# Side-chain changes in a minibinder against a YbaK/EbsC family protein

The target was a YbaK/EbsC family protein from Alphaproteobacteria.

Target sequence: MTPEAVRKYLAEHAPDLELVELPEAHTTDYISREWKVLPAQVAKTLTLRVGGDAKIVVTCGDSRLDNRKVKDVLGGKGRMMPGPEASEITGHPVGGITPLCLARPLPVFFDVQLKRFDEVVTAACSTHAAIRIPPERFAELVDATWVDICSDP

Starting binder sequence: SEQAAILRRYIDRLRRWFREIKASGEDKDGGMARNEIKVELFHILLFAHQSPEIREEVRAFLAEIRAQ

Predicted structure:
Amino acid sequence: MTPEAVRKYLAEHAPDLELVELPEAHTTDYISREWKVLPAQVAKTLTLRVGGDAKIVVTCGDSRLDNRKVKDVLGGKGRMMPGPEASEITGHPVGGITPLCLARPLPVFFDVQLKRFDEVVTAACSTHAAIRIPPERFAELVDATWVDICSDP
Amino acid sequence: SEQAAILRRYIDRLRRWFREIKASGEDKDGGMARNEIKVELFHILLFAHQSPEIREEVRAFLAEIRAQ
């Protein structure tokens, strides 16, 4: 899965959204302007095993999963997949994992704290491509279920 | 630079979290907290394209986490 595939997906399903490529050198890019983007606005995409089932959980960038809420909400004790396993099941490189354009259908859950922002930032299947997107639109685009799964701030 | 200072404070916060995990004797959640820290470190790399010092510090911290 590549940023080009994500760009084609956006052209079809959300043409007003812009994928931003972040070249590693010689750039002042959208994300490097951290004065406008808080760490919490960079959405974390976490790949969990719960009772043998793979589940995708998306949280605010500075939130911490609450193990009790994970058990209650997702139906069992969660285990984070190691990077190689996560990459294989999502079809995305480690560091660029996103609920967008998954290699196979997986259940996706968004933590409700994401709703406090007008926009969040998500990786776009690479370590150098990202999208800025309203969280409710993001959840709708990836058919996510809203959950309360993180520790309180 | 000002950018580097902001990112260092974030890295320092993650180092404190990692120390808390180690001090508690663990990662009884199957490594979930440790892996969350790794994901956040990868996010810092998205901001640090123009800061070789921050990128090096992130890579060193990732290596430290993996060694334990």

Every structure and every effect on binding described here was predicted by computation, not measured.

## 1. Y10D/E36L

In the starting binder, Tyr10 on helix 1 lay against target Pro39 and hydrogen-bonded to the Gly61 backbone. Binder Glu36 on helix 2 formed a salt bridge with target Lys44, hydrogen-bonded to the Leu65 backbone, and contacted Leu46, Arg64, Leu65 and Met80.

The calculation disfavored the pair and could not place the binder reliably. Losing those polar anchors may explain this, but the two changes could not be judged separately.

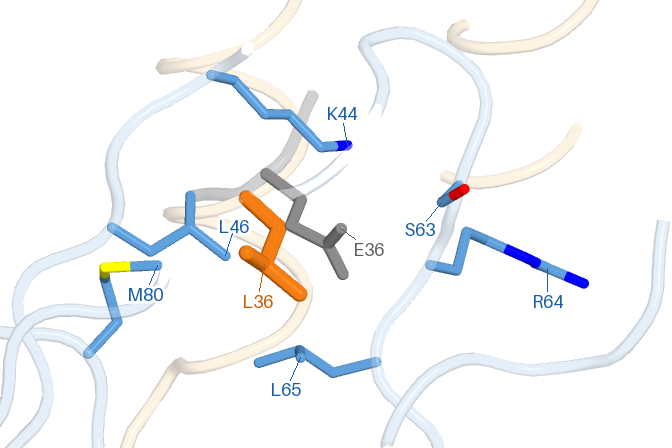
E36L, with the old side chain in gray, the new one in orange, and target residues including Lys44, Arg64 and Leu65 in blue. The close-ups each come from a single predicted structure, whose polar contacts are dashed; the discussion ignores those that don't recur across predictions.

## 2. Q3P

Binder Gln3, near the start of helix 1, only grazed target Ser32. Proline was neither favored nor disfavored, so the starting design stayed. It sat more closely against target Ser32, to no apparent benefit. Helices often tolerate proline in their first turn, which may explain why it cost nothing.

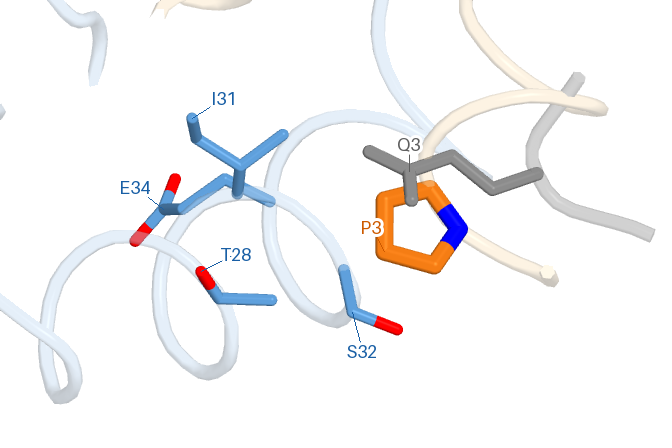
Q3P beside target Ile31, Ser32 and Glu34.

## 3. F42M

Phe42 on binder helix 2 rested against target Val94 and Gly95. The calculation was indifferent to methionine, which was not kept. Met42 retained only target Gly95, while binder Tyr10 gained contact with target Asp62 and binder His49 hydrogen-bonded to target Thr27. The aromatic ring seemed dispensable.

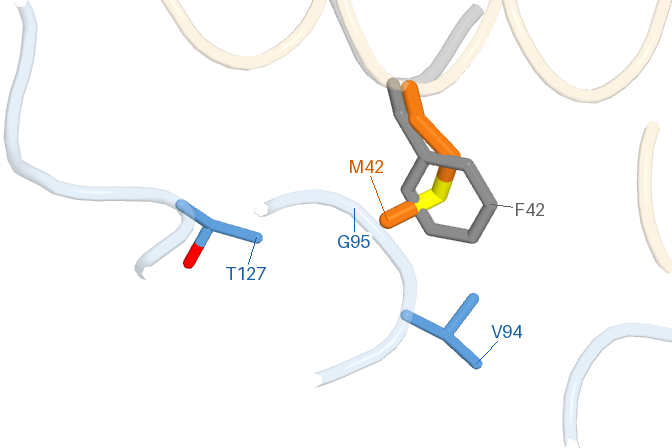
F42M with target Val94, Gly95 and Thr127.

## 4. R13Q/M32Y

Binder Arg13 on helix 1 made marginal contact with target Asp62, while binder Met32 on helix 2 nestled among target Leu65, Gly78, Arg79 and Met80.

This design was disfavored, and no dependable binding geometry emerged. A rigid tyrosine may have fitted poorly where flexible methionine had been, although removing the arginine could also have mattered.

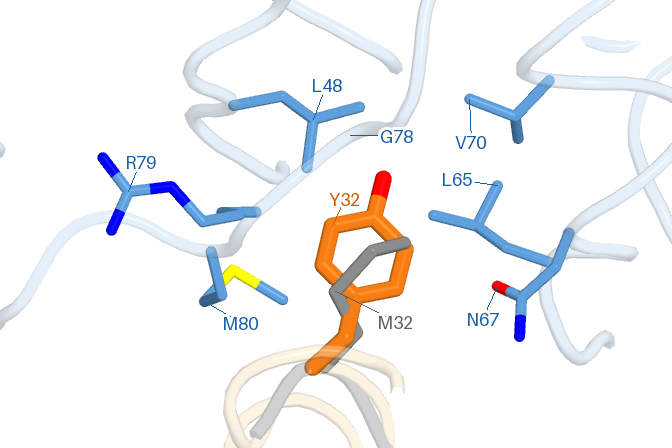
M32Y among target residues including Leu48, Leu65, Gly78 and Met80.

## 5. L46F

The binder's Leu46, on helix 2, touched target Ile31 and Thr127. Phenylalanine came out about level with the starting design and was not retained. The binder shifted: its Phe46 kept target Thr127 but lost Ile31, and its Phe47 reached target Ala123. The extra bulk apparently just traded one contact for another.

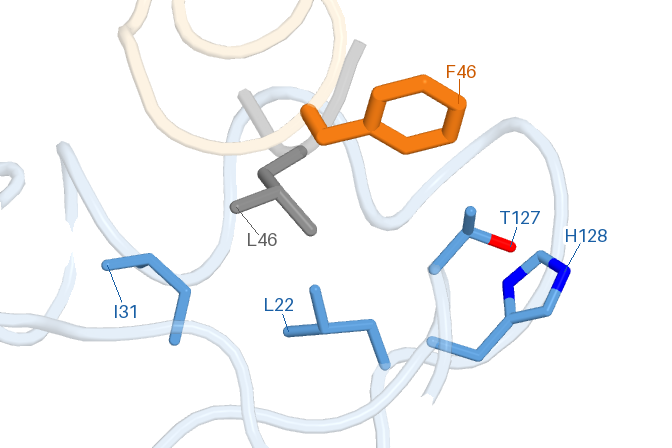
L46F near target Leu22, Ile31, Thr127 and His128.

## 6. N35G/H49Y

Asn35 on binder helix 2 leaned on target Met80. Binder His49, in the loop after that helix, skimmed target Leu22, Thr27, Asp29, Thr127 and His128.

The calculation favored the pair, making this the best design so far. Binder Tyr49 settled against target Leu22, Glu24 and Thr27. Binder Gly35 hardly reached target Met80, but binder Gly30 gained a backbone-to-backbone hydrogen bond with that residue, and binder Met32 exchanged target Arg79 for Leu48. Removing a side chain plausibly let the backbones approach, while tyrosine added packing; either could have supplied the gain.

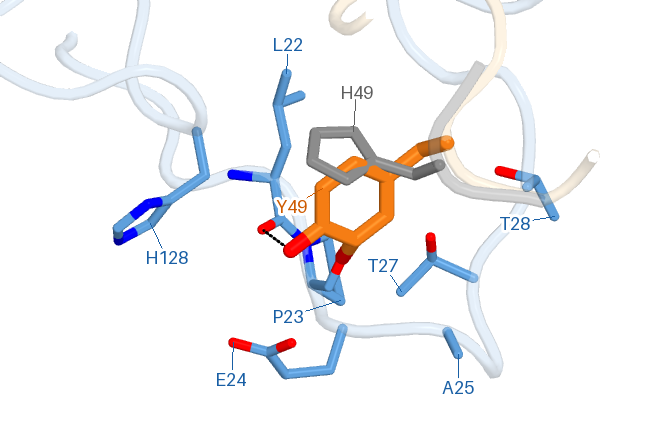
H49Y with target residues including Leu22, Glu24 and Thr27.

## 7. Y10M

With N35G/H49Y carried forward, binder Tyr10 still met target Pro39 and hydrogen-bonded to the Gly61 backbone. Methionine was disfavored by the calculation. It kept the proline contact without the hydrogen bond, and binder Met32 regained target Arg79. A flexible, nonpolar chain may suit this spot less than a flat ring bearing a polar group.

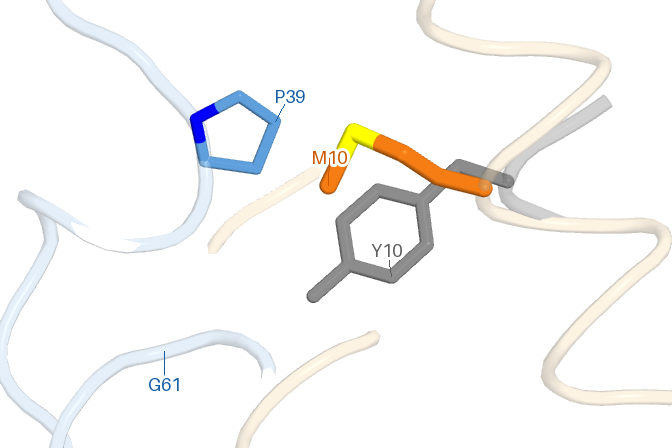
Y10M beside target Pro39 and Gly61.

## 8. G35R

Binder Gly35 had only slight contact with target Met80. Arginine here was strongly disfavored, and the prediction no longer settled on a trustworthy complex. The likeliest reason was crowding, with a long, charged side chain inserted where the two proteins approached closely.

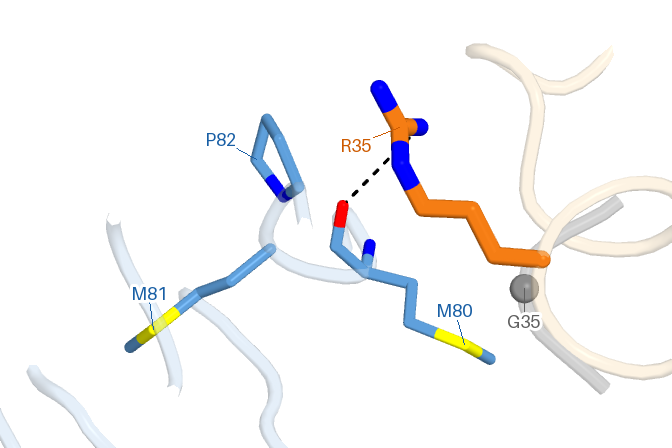
G35R next to target Met80, Met81 and Pro82.

## 9. E36R

Binder Glu36 paired with target Lys44, accepted a hydrogen bond from the Leu65 backbone, and lay against Leu46, Arg64 and Leu65.

The calculation strongly disfavored the charge reversal, leaving the binder's placement uncertain. An arginine side chain cannot replace a carboxylate as a hydrogen-bond acceptor, and it was probably repelled by target Lys44 and Arg64.

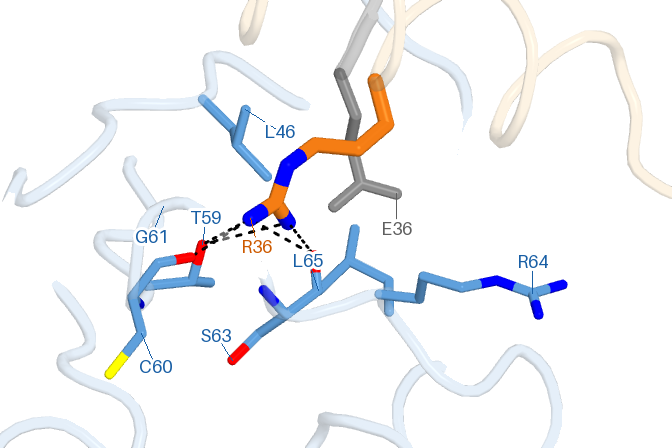
E36R amid target residues including Leu46, Ser63, Arg64 and Leu65.

## 10. Q50E

The binder's loop residue Gln50 contacted target Thr27 and Thr28 and hydrogen-bonded to the Asp29 backbone. Glutamate made no real difference to the calculation and was not adopted. It only brushed target Thr28, and binder Met32 lost target Leu65, suggesting that the glutamine's contacts contributed little.

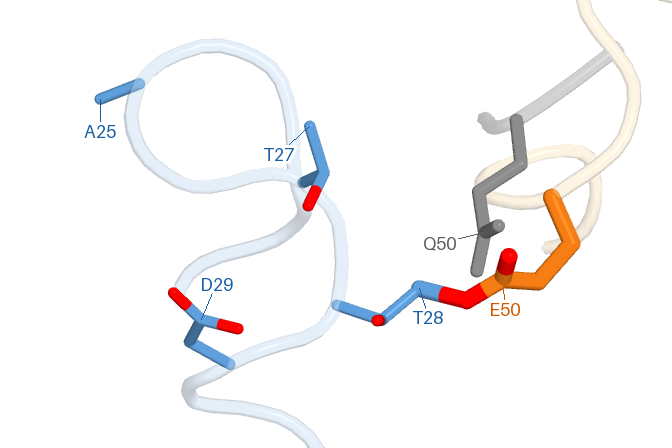
Q50E near target Thr27, Thr28 and Asp29.

## 11. G35S

Serine replaced binder Gly35, which sat just within reach of target Met80. The change was disfavored. Ser35 made fuller contact with that methionine, but binder Gly30 lost its backbone hydrogen bond to it, and binder Met32 lost target Leu48. New contacts elsewhere, such as binder Ile6 with target Pro39, did not compensate. Even a small side chain seemed to hold the backbones apart.

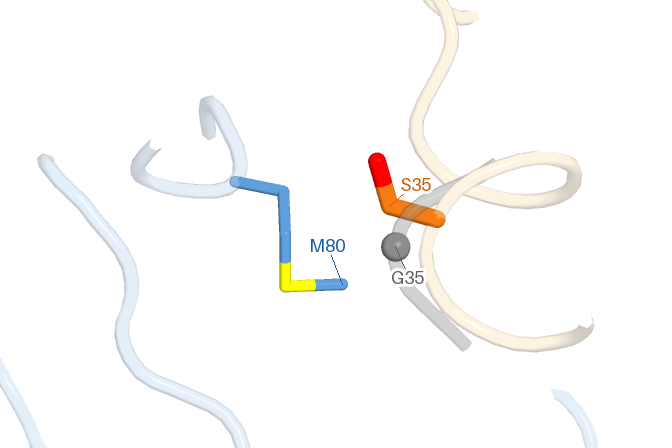
G35S beside target Met80.

## 12. M32I/E40K

Binder Met32 was surrounded by target Leu48, Leu65, Asn67, Gly78 and Met80. Further along helix 2, binder Glu40 formed a salt bridge with target Lys44.

The calculation disfavored this combination. Binder Ile32 kept most of the methionine's neighbors. Binder Lys40 hydrogen-bonded to the backbones of target Gly61 and Ser63, but put a positive charge beside Lys44. Turning attraction into repulsion was the likelier cause, though a cost from the branched isoleucine could not be excluded.

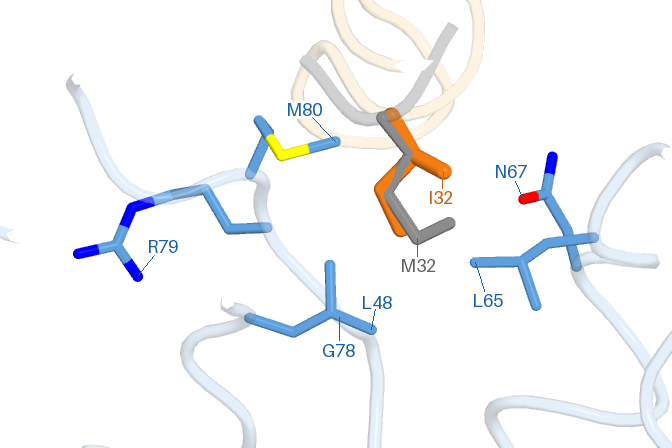
M32I among target residues including Leu48, Leu65 and Met80.

## 13. D29Y

Asp29, in the loop before binder helix 2, had glancing contact with target Asn67 and Gly78. The calculation showed no preference, so aspartate stayed. Tyrosine engaged those residues just as lightly, with small contact shifts elsewhere. This position was probably too peripheral to make use of a larger side chain.

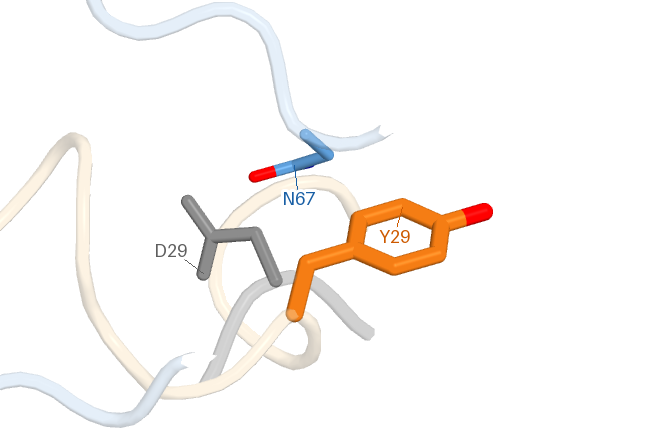
D29Y near target Asn67.

## 14. F42N

Binder Phe42 lay across target Val94, Gly95 and Thr127. Asparagine was favored by the calculation and joined N35G/H49Y in the best design so far.

Asn42 itself only grazed target Gly95. Elsewhere, binder Arg13 gained a hydrogen bond to the target's Asp62 backbone, binder Phe47 exchanged target Val37 for Leu22 and Val121, and binder Gln50 lost target Thr28. Since methionine had been neutral here, a shorter, polar residue may have been what let the rest of the interface settle.

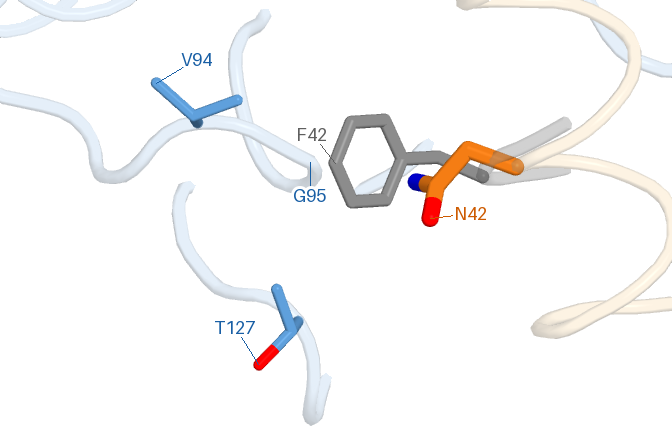
F42N with target Val94, Gly95 and Thr127.

## 15. K28E

Binder Lys28, in the loop between helices 1 and 2, hydrogen-bonded through its backbone to target Lys77. Reversing its charge was neither favored nor disfavored, and lysine remained. Glu28 had no persistent target contact, so that bond and the charge both appeared unimportant.

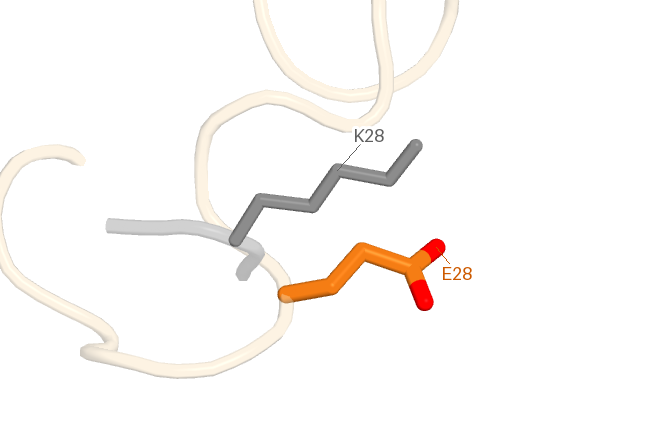
K28E, with no target residue close enough to be drawn.

## 16. E36K/L45I

Binder Glu36 still held its salt bridge to target Lys44 and its hydrogen bond to the Leu65 backbone. Binder Leu45, also on helix 2, scarcely met target Thr28.

The pair was strongly disfavored, and the binder could not be positioned with any certainty. The conservative L45I was not tested alone, but the resemblance to E36R pointed to the positive charge at position 36.

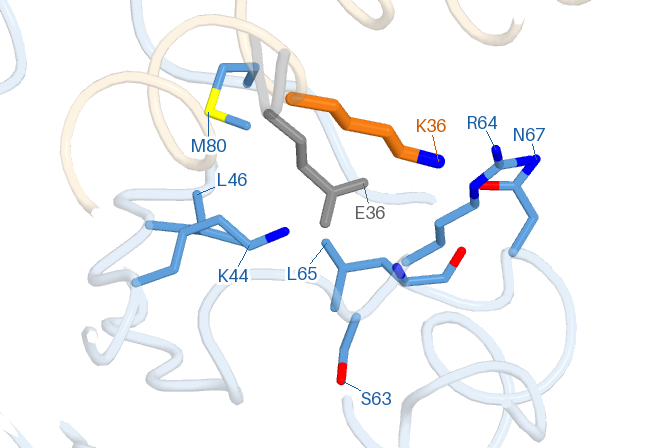
E36K laid onto the earlier design's pose, with target residues including Lys44, Arg64 and Leu65.

## 17. R13M

Binder Arg13 hydrogen-bonded to the backbone of target Asp62 while sitting near the like-charged Arg64. The calculation disfavored methionine, which made only faint contact with target Arg64. The hydrogen bond was apparently worth more than any relief from repulsion.

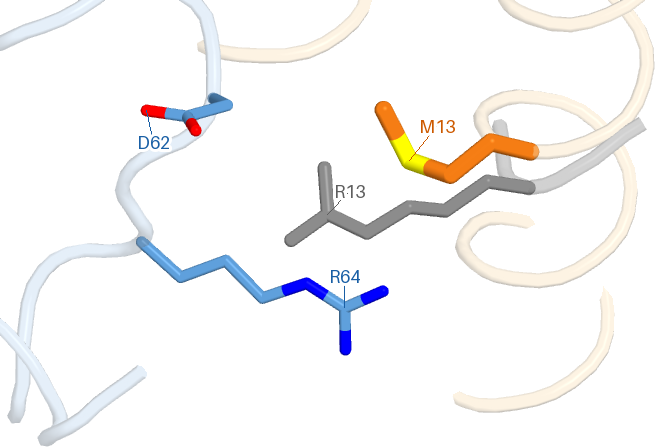
R13M beside target Asp62 and Arg64.

## 18. L46M/A48S

Binder Leu46 touched target Thr127, and binder Ala48, in the following loop, hydrogen-bonded through its backbone to target Thr28.

Together the changes were favored, and both were carried forward. Binder Met46 kept target Thr127, binder Ser48 only brushed target Thr28 and Ser32, and binder Phe47 lost target Leu22. These contacts did not explain the gain, and neither change could be credited alone.

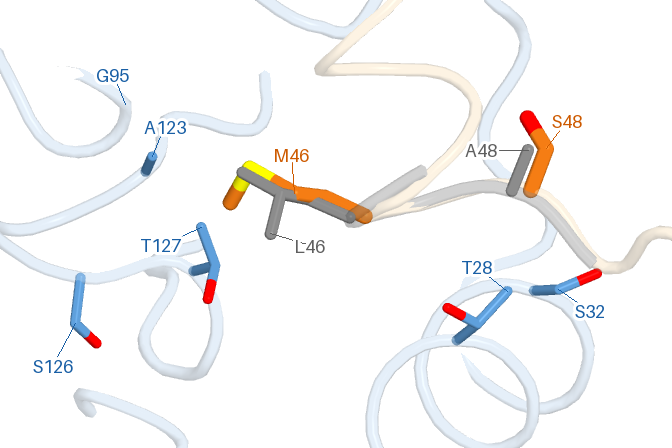
L46M/A48S with target residues including Thr28, Ser32, Ala123 and Thr127.

## 19. Y10H

Binder Tyr10 again started against target Pro39, hydrogen-bonded to the Gly61 backbone. The calculation favored histidine, and it was kept.

His10 retained target Pro39 and added Asp62, without the bond to Gly61. Because the disfavored methionine also lacked that bond, its loss could not alone decide the outcome. A compact, polar ring may have covered the proline while suiting the nearby aspartate.

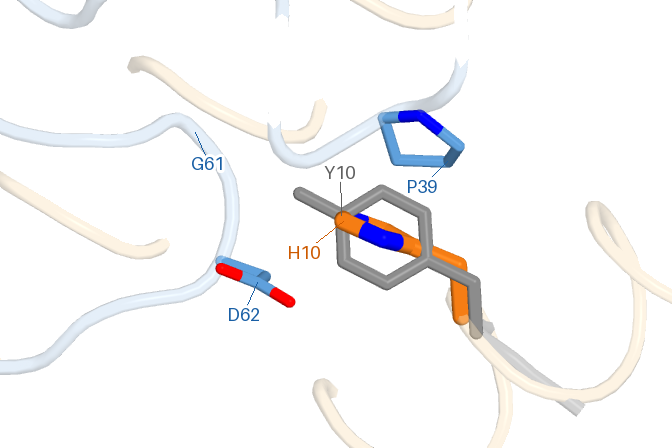
Y10H beside target Pro39, Gly61 and Asp62.

## What the predictions favor against this target

The best design overall carried Y10H/N35G/F42N/L46M/A48S/H49Y. The calculation strongly favored it over the start, and its interface was predicted with confidence.

Final binder sequence: SEQAAILRRHIDRLRRWFREIKASGEDKDGGMARGEIKVELNHILMFSYQSPEIREEVRAFLAEIRAQ

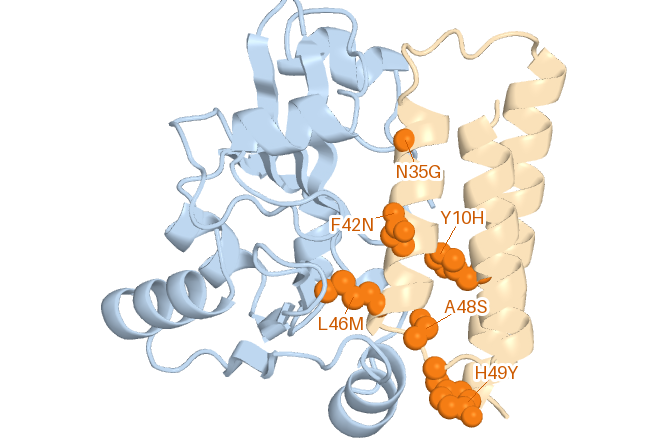
The whole final complex, with the target in pale blue, the binder in pale orange, and side chains that differ from the start as orange spheres.

The predictions favor an acidic center on binder helix 2. Binder Glu36 and Glu40 both paired with target Lys44, and the former also hydrogen-bonded to the target's Leu65 backbone. Binder Val39 and His43 packed around the same lysine.

They favor hydrophobic packing on both sides of that center. At one end, binder Met32 lay among target Leu48, Leu65, Val70 and Met80. At the other, binder Met46 met target Ala123 and Thr127, and binder Phe47 met target Ile31, Val42, Val121 and Ala130. Leaving room also seemed to matter: glycine at binder position 35 accompanied the backbone bond from binder Gly30 to target Met80, and asparagine was preferred to phenylalanine at binder position 42.

On helix 1, the predictions favor a polar ring at position 10, histidine above tyrosine, and arginine over methionine at 13, although that arginine's hydrogen bond was not among the final model's main contacts. Binder Trp17 and Glu20 engaged target Arg64 in both the starting and final designs, but were never varied. Binder Ser48 and Tyr49 each arrived with another change, so their own worth remained uncertain.

The predictions argue against positive charge at binder position 36 and probably 40, against adding a side chain at 35, and against methionine at 10 or 13. The changes tried at peripheral positions 3, 28, 29 and 50 did little for predicted binding.